The target is a cupin domain-containing protein from Brevundimonas, possibly a single domain of it: MGGAIETFAALDHLVLLDAEGGAAPLLRSADAWRSVNRSPGGRVIGFSRPQTAEDLHPDKWEMHPAGDEFLHLIEGELEVVLDLPDGGPDAQTRLTLTQGGAVVVPCGVWHRLLLRRPSALMFVTPAGGTRMRPVDAGA

The starting design is a 71-residue minibinder: GIKLDALDSFYKRVFFSDLALEIDLEMERLIKEAREKGMSDEEIKAMLRKKYADADPEGKEIAEALIEALL

Predicted structure:
């Protein structure tokens, strides 16, 4: 607690923003994600450098009921696919992110990311409450 | 990328959801109770794998990842 303020390698950490305004770097690990998942009212800052489709969970939809998610594409190209309630299967909205692009995914909106080329992105996501569901086979 | 990117993506997939939280909390309780009864880590792993043997594929994947992380 009397220790010096220190820099850290951002790409090796998650940063947990708690509901009280604190910010804690967590070295990326199973325990870091478990801690984030247990932090109601918080948000997590992360940096991801997906190289292949599997680095973005292409088989799962995500939804964050606890708040909005901010996505910023630093480099590369990906699509944000939104499963909006007033559309049928063919009415899914696809938004392209390229370098410097960003999007806010509103709370409650099911979404997934499709990688078009190796990319680097930053996210700010509600820390707890995330839901996932499989992408329907054949859909 | 950084050597942790692929492993971190896996950790997010298995640990960052309400289902994962539910299983995590249950498993912590079961491990604590089992250790209080004097069970070894290998006995605890066997008990947990049996408990989640009939879970759906997502639940089994989460449980196995937690067993490896906690024991």
């Amino acid at each position: 607690m009397g220790g010096a303020i220190e820099t850290f390698a951002a790409l090796d950490h998650l940063v947990l923003l708690d509901a009280e305004g604190g910010a804690a770097p967590l070295l990326r690990s199973a325990d870091a994600w478990r801690s984030v998942n247990r932090s109601p009212g918080g948000r997590v800052i992360g940096f991801s450098r997906p190289q292949t489709a599997e680095d973005l969970h292409p088989d799962k939809w995500e939804m964050h009921p606890a708040g909005d998610e901010f996505l910023h594409l630093i480099e590369g190209e990906l699509e944000v696919v939104l499963d909006l309630p007033d559309g049928g299967p063919d009415a899914q909205t696809r938004l392209t992110l390229t370098q410097g692009g960003a999007v806010v995914v509103p709370c409650g909106v099911w979404h997934r990311l499709l990688l078009r080329r190796p990319s680097a992105l930053m996210f700010v996501t509600p820390a707890g409450g995330t839901r996932m569901r499989p992408v329907d086979a054949g859909a | 990328g950084i050597k942790l990117d692929a492993l971190d993506s896996f950790y997010k997939r298995v640990f960052f959801s309400d289902l994962a939280l539910e299983i995590d909390l249950e498993m912590e309780r079961l491990i604590k109770e089992a250790r209080e009864k004097g069970m070894s880590d290998e006995e605890i792993k066997a008990m947990l794998r049996k408990k989640y043997a009939d879970a759906d594929p997502e639940g089994k994947e989460i449980a196995e990842a937690l067993i490896e992380a906690l024991l």

The site combines the target's W33, a group of arginines (R28, R34, R38, R49) and a polar stretch from D55 to E62. The binder meets it mainly with its first two helices and the loop between them. All structures and outcomes here are predicted, and none rests on measurement. Each variant carries one binder mutation and is compared with the parent, the best design up to that point.

## I to W at position 2

The binder's I2, in the first helix, has no steady contact with the target. Mutation to W is predicted to be tolerated. The indole packs against the target's R28, apparently too peripheral a contact to matter, and the parent is retained.

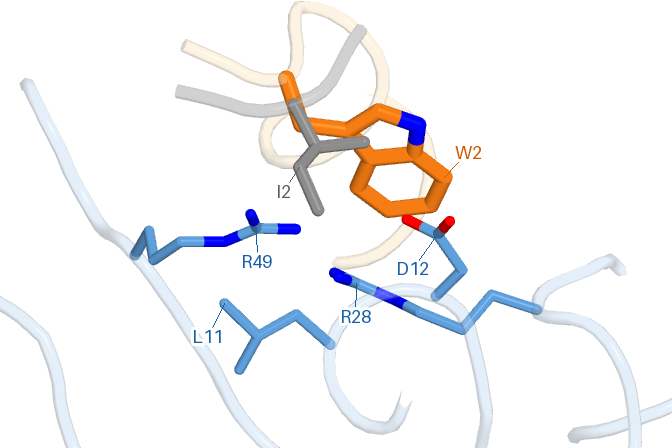
I to W at position 2 near the target's R28 and R49, with the old side chain gray, the new one orange and target residues blue. Throughout, dashed lines are the polar contacts of just the one model drawn; the discussion ignores those that don't recur across predictions.

## K to W at position 12

The binder's K12, also in the first helix, lies against the target's W33 and H57 and forms a salt bridge with E62. With W here, computed binding goes down sharply. The ring adds packing on the target's E62, F123 and T125 and hydrogen bonds to H57 and E62, but the salt bridge disappears. Extra contact probably cannot replace a positive charge beside this carboxylate.

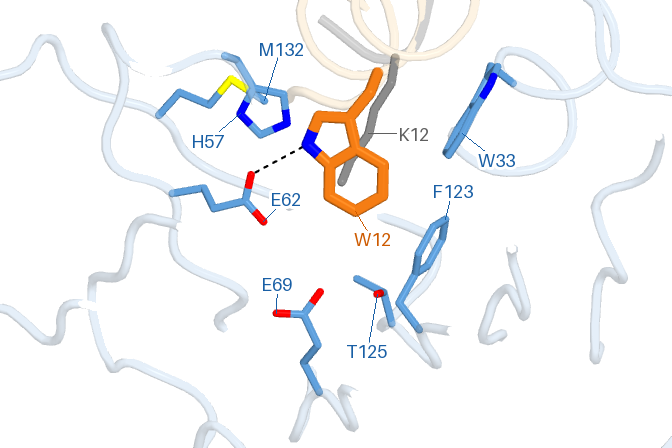
K to W at position 12, with the target's W33, H57, E62, F123 and T125.

## K to R at position 12

The same lysine, paired with the target's E62, is now replaced by R. This variant outperforms the parent in silico and succeeds it. R12 keeps the packing on the target's W33 and H57 and bridges both E62 and E69. Its longer reach and broad guanidinium group plausibly suit the two acids in this background.

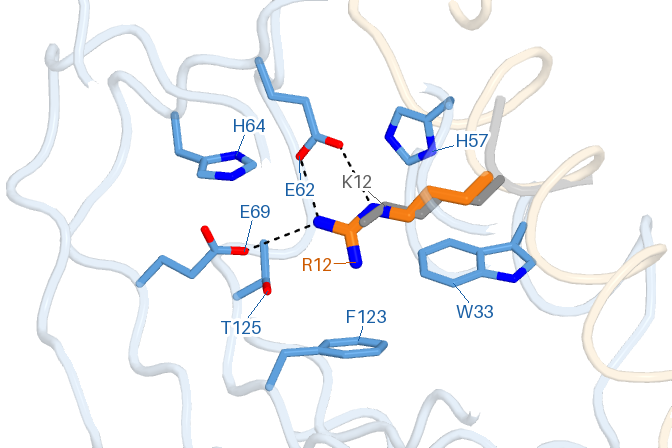
K to R at position 12, with the target's W33, H57, E62 and E69.

## F to L at position 15

In the binder's loop, F15 rests on the target's A30 and R34, and its backbone hydrogen-bonds to N37. Leucine leaves predicted binding about the same, so F stays. L15 loses the R34 contact but keeps the other two, suggesting that an aromatic ring is not essential in this parent.

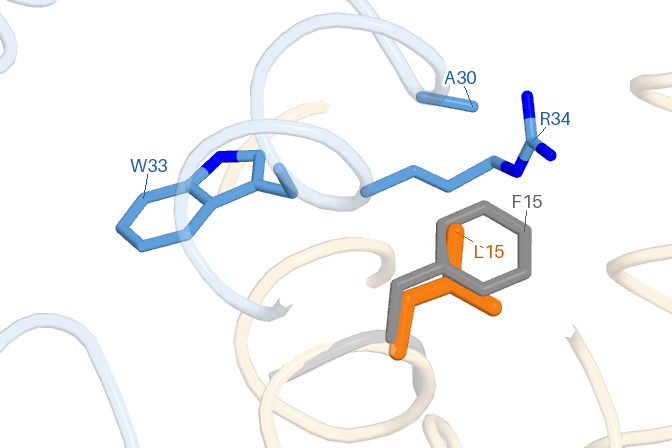
F to L at position 15, with the target's A30, W33 and R34.

## D to E at position 5

The binder's D5, in the first helix, forms salt bridges with the target's R28 and R49. The predicted effect of E is neutral, and it is not adopted. Glutamate keeps both bridges, adds packing on the target's S48 and D55, and hydrogen-bonds to the R49 backbone. Either acid seems adequate for these arginines.

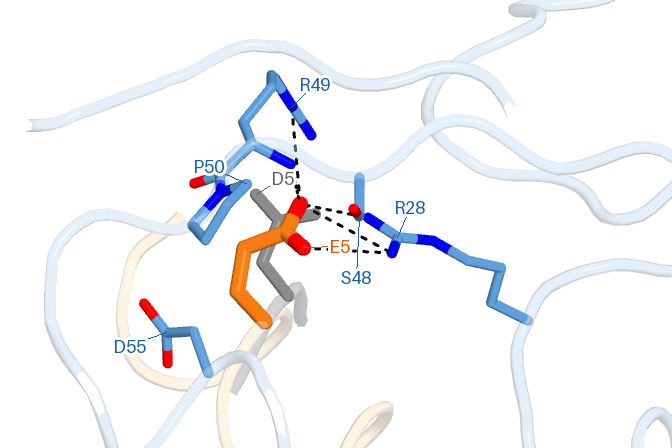
D to E at position 5, with the target's R28, S48, R49 and D55.

## S to T at position 9

The binder's S9 sits against the target's D55 and hydrogen-bonds to its backbone. Predicted binding is weaker with T. The bond survives and packing extends to the target's L56 and H57, so the contacts do not explain the loss. A β-branched residue may fit this helical position less comfortably.

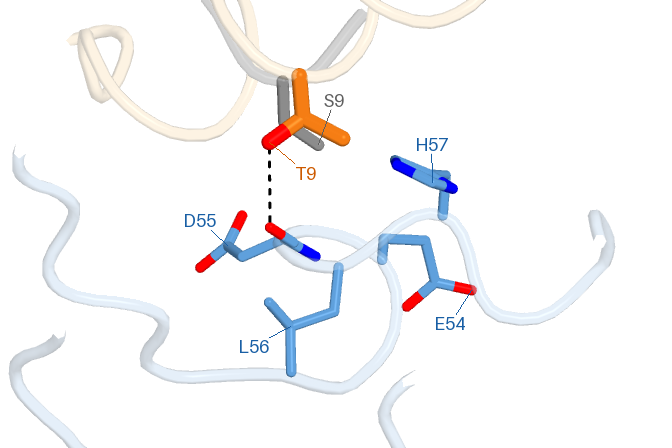
S to T at position 9, with the target's D55, L56 and H57.

## F to Y at position 16

The binder's loop residue F16 packs among the target's W33, V36, N37, T125, A127 and T130. Adding a hydroxyl to make Y is predicted to be severely damaging. Y16 hydrogen-bonds to the target's T130 and the P126 backbone and reaches H64 and M132, while leaving N37 and T125. The recess may be too tight to take the larger ring without strain.

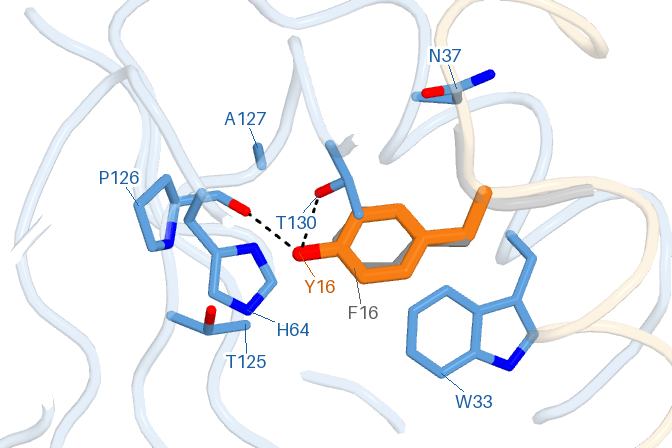
F to Y at position 16, with the target's W33, N37, H64, P126 and T130.

## F to S at position 16

Here serine replaces the phenylalanine that occupies the recess between the target's W33 and T130. The mutation is predicted to be advantageous, and the variant becomes the parent. The ring's packing is gone, and S16 instead makes backbone-to-backbone hydrogen bonds with the target's G129 and T130, a partner that the binder's D18 gives up. The binder's R12 gains the target's F123 and T125, and its R13 gains M132. Removing bulk probably lets the loop and neighboring helix settle more closely, which would also fit the tyrosine result.

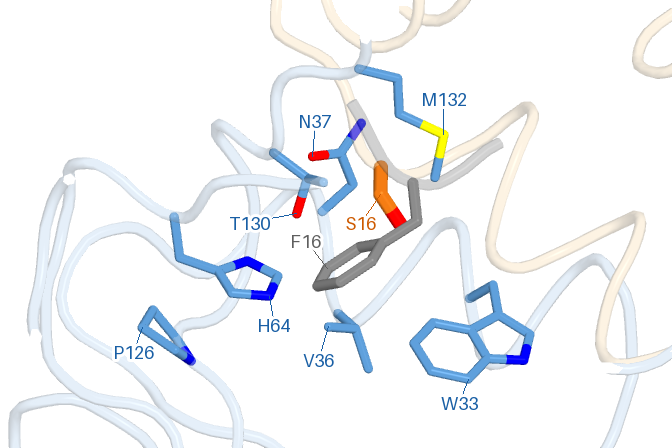
F to S at position 16, with the target's W33, V36, N37, T130 and M132.

## D to E at position 5, with S16 present

In the new parent, the binder's D5 still pairs with the target's R28 and R49. Glutamate is again predicted to be tolerated, without displacing D. It keeps the R28 bridge and trades the one to R49 for a hydrogen bond to that residue's backbone, so the exact pairing appears flexible.

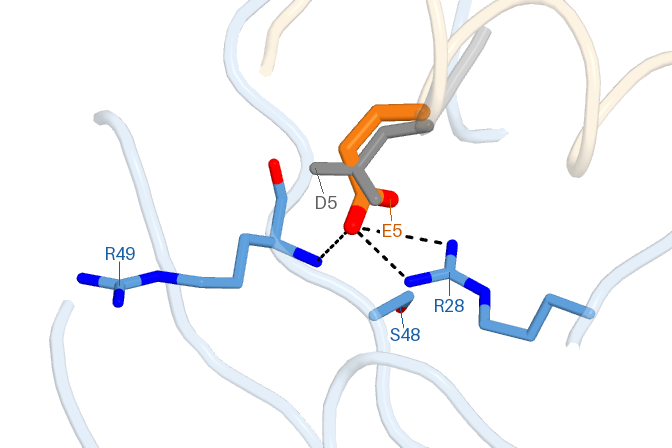
D to E at position 5, with the target's R28, S48 and R49.

## F to D at position 15

The binder's F15 now covers the target's A30, W33 and R34, with its backbone still bonded to N37. For D, the predicted effect is strongly negative. The binder shifts on the target, and D15 only grazes the target's N37, G128 and G129. A short, charged side chain presumably cannot anchor the loop on this patch.

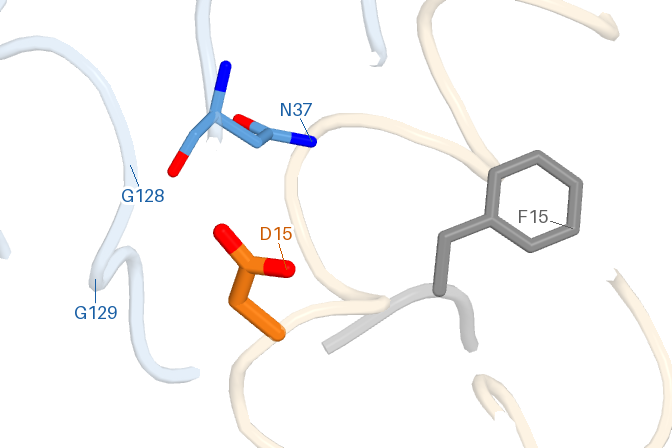
F to D at position 15, with the old binder laid onto the new pose beside the target's N37, G128 and G129.

## F to V at position 15

Valine is next substituted for the ring that spans the target's A30, W33 and R34. Computed binding goes down steeply. V15 retains W33 and the backbone bond to N37 but misses A30, which both F and L reach. Length seems to matter as well as hydrophobicity, although leucine was tried in a different parent.

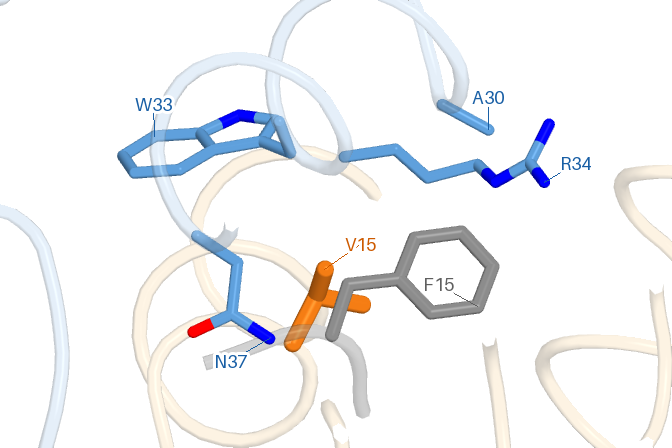
F to V at position 15, with the target's A30, W33, R34 and N37.

## E to Q at position 28

The binder's E28, in the second helix, forms a salt bridge with the target's R38. The Q variant underperforms badly in silico. Glutamine offers only a hydrogen bond to the target's R34, and the binder's S16 and S17 lose backbone bonds to T130 and N37, respectively. The charge likely helps hold both helix and loop in place.

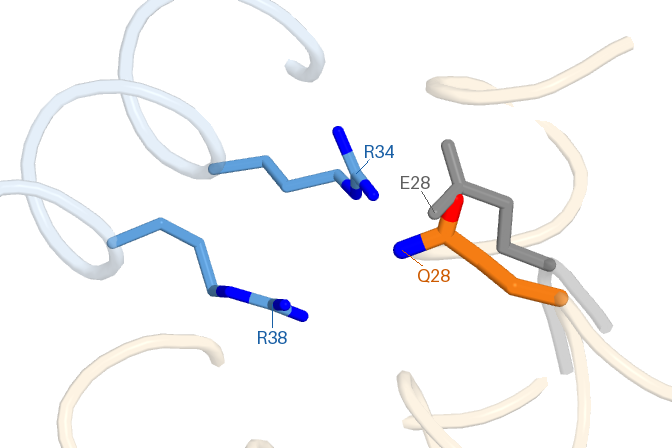
E to Q at position 28, with the target's R34 and R38.

## R to W at position 13

Late in the first helix, the binder's R13 lies along the target's H57, K60 and M132. With W, predicted binding is much weaker. Tryptophan touches the same residues, leaving the cause unclear, although the binder's L66 also loses contact with the target's R34. A rigid ring may adapt less well than a flexible chain.

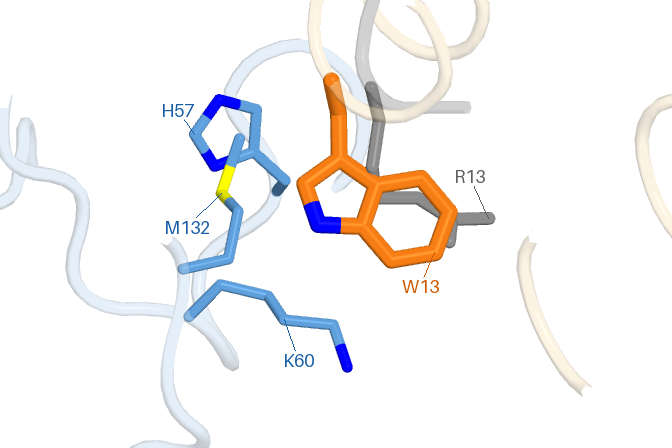
R to W at position 13, with the target's H57, K60 and M132.

## R to K at position 12

The binder's R12 packs on the target's W33 and F123, bridges E62 and E69, and hydrogen-bonds to T125. Restoring K barely changes computed binding, and R is kept. Lysine holds the packing and the E62 bridge but loses E69 and T125. With S16 present, one salt bridge appears sufficient, so arginine's earlier advantage seems to depend on context.

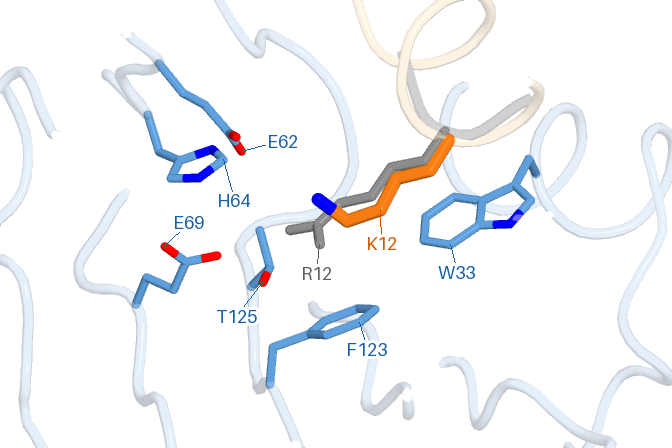
R to K at position 12, with the target's W33, E62, E69, F123 and T125.

## L to Q at position 66

From the fourth helix, the binder's L66 packs against the target's R34. Mutation to Q is predicted to be highly damaging. Glutamine makes no lasting target contact. Leucine probably gives the arginine's aliphatic stem a nonpolar support, and it may also stabilize the binder's own fold.

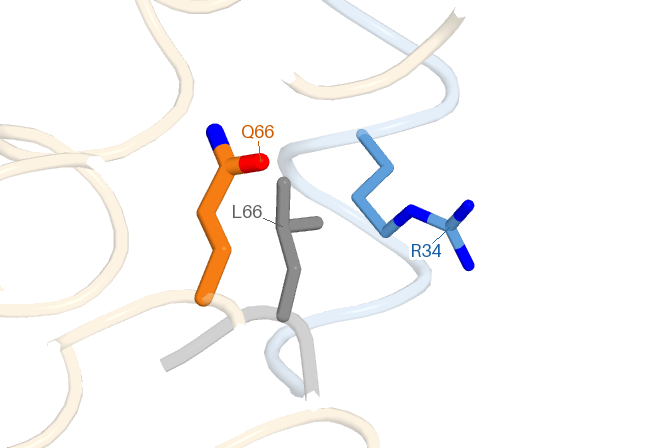
L to Q at position 66, with the target's R34.

## S to Q at position 17

The binder's loop residue S17 hydrogen-bonds through its backbone to the target's N37. Q has a negative predicted effect and is not carried forward. It preserves that bond and adds packing on the target's M132, so no lost contact accounts for the decline. Serine may better suit the loop's shape.

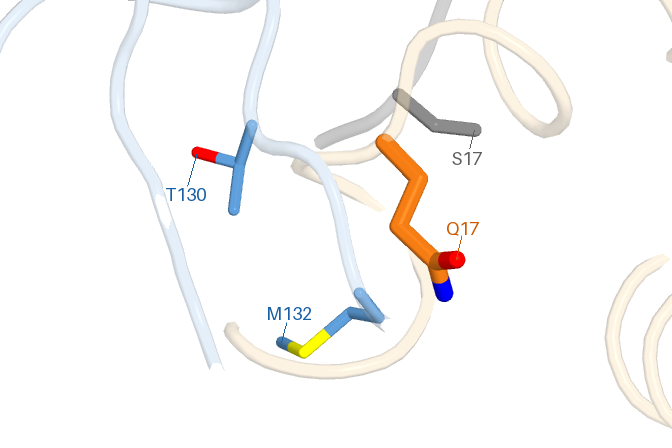
S to Q at position 17, with the target's T130 and M132.

## The final design and what the site favors

The best design carries K to R at position 12 and F to S at position 16: GIKLDALDSFYRRVFSSDLALEIDLEMERLIKEAREKGMSDEEIKAMLRKKYADADPEGKEIAEALIEALL

Its predicted binding is much stronger than that of the starting design, and its interface is modelled with confidence.

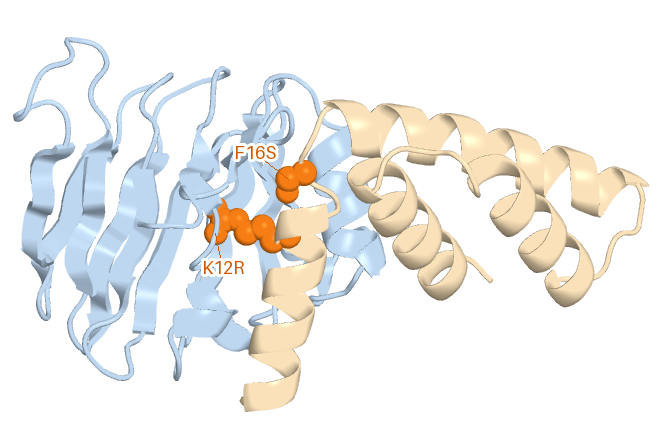
The final complex, with the target pale blue, the binder pale orange and the side chains that differ from the start as orange spheres.

The predictions favor a positive charge at binder position 12, facing the target's E62, and a long hydrophobic side chain at 15 that reaches A30. At 16 they favor a small residue whose backbone pairs with the target's G129 and T130. The target's R34 and R38 are best met by an acid at binder position 28 and leucine at 66, while either acid serves at 5. The binder's D8 and Y11 on the target's W33, and its D24 between R34 and R38, also contribute contacts but are untested.

The predictions disfavor tryptophan at 12 or 13, tyrosine at 16, short side chains at 15, glutamine at 28 or 66, and the larger residues tried in place of serine at 9 and 17. On this site, matched charges and a closely seated loop appear to count for more than added bulk.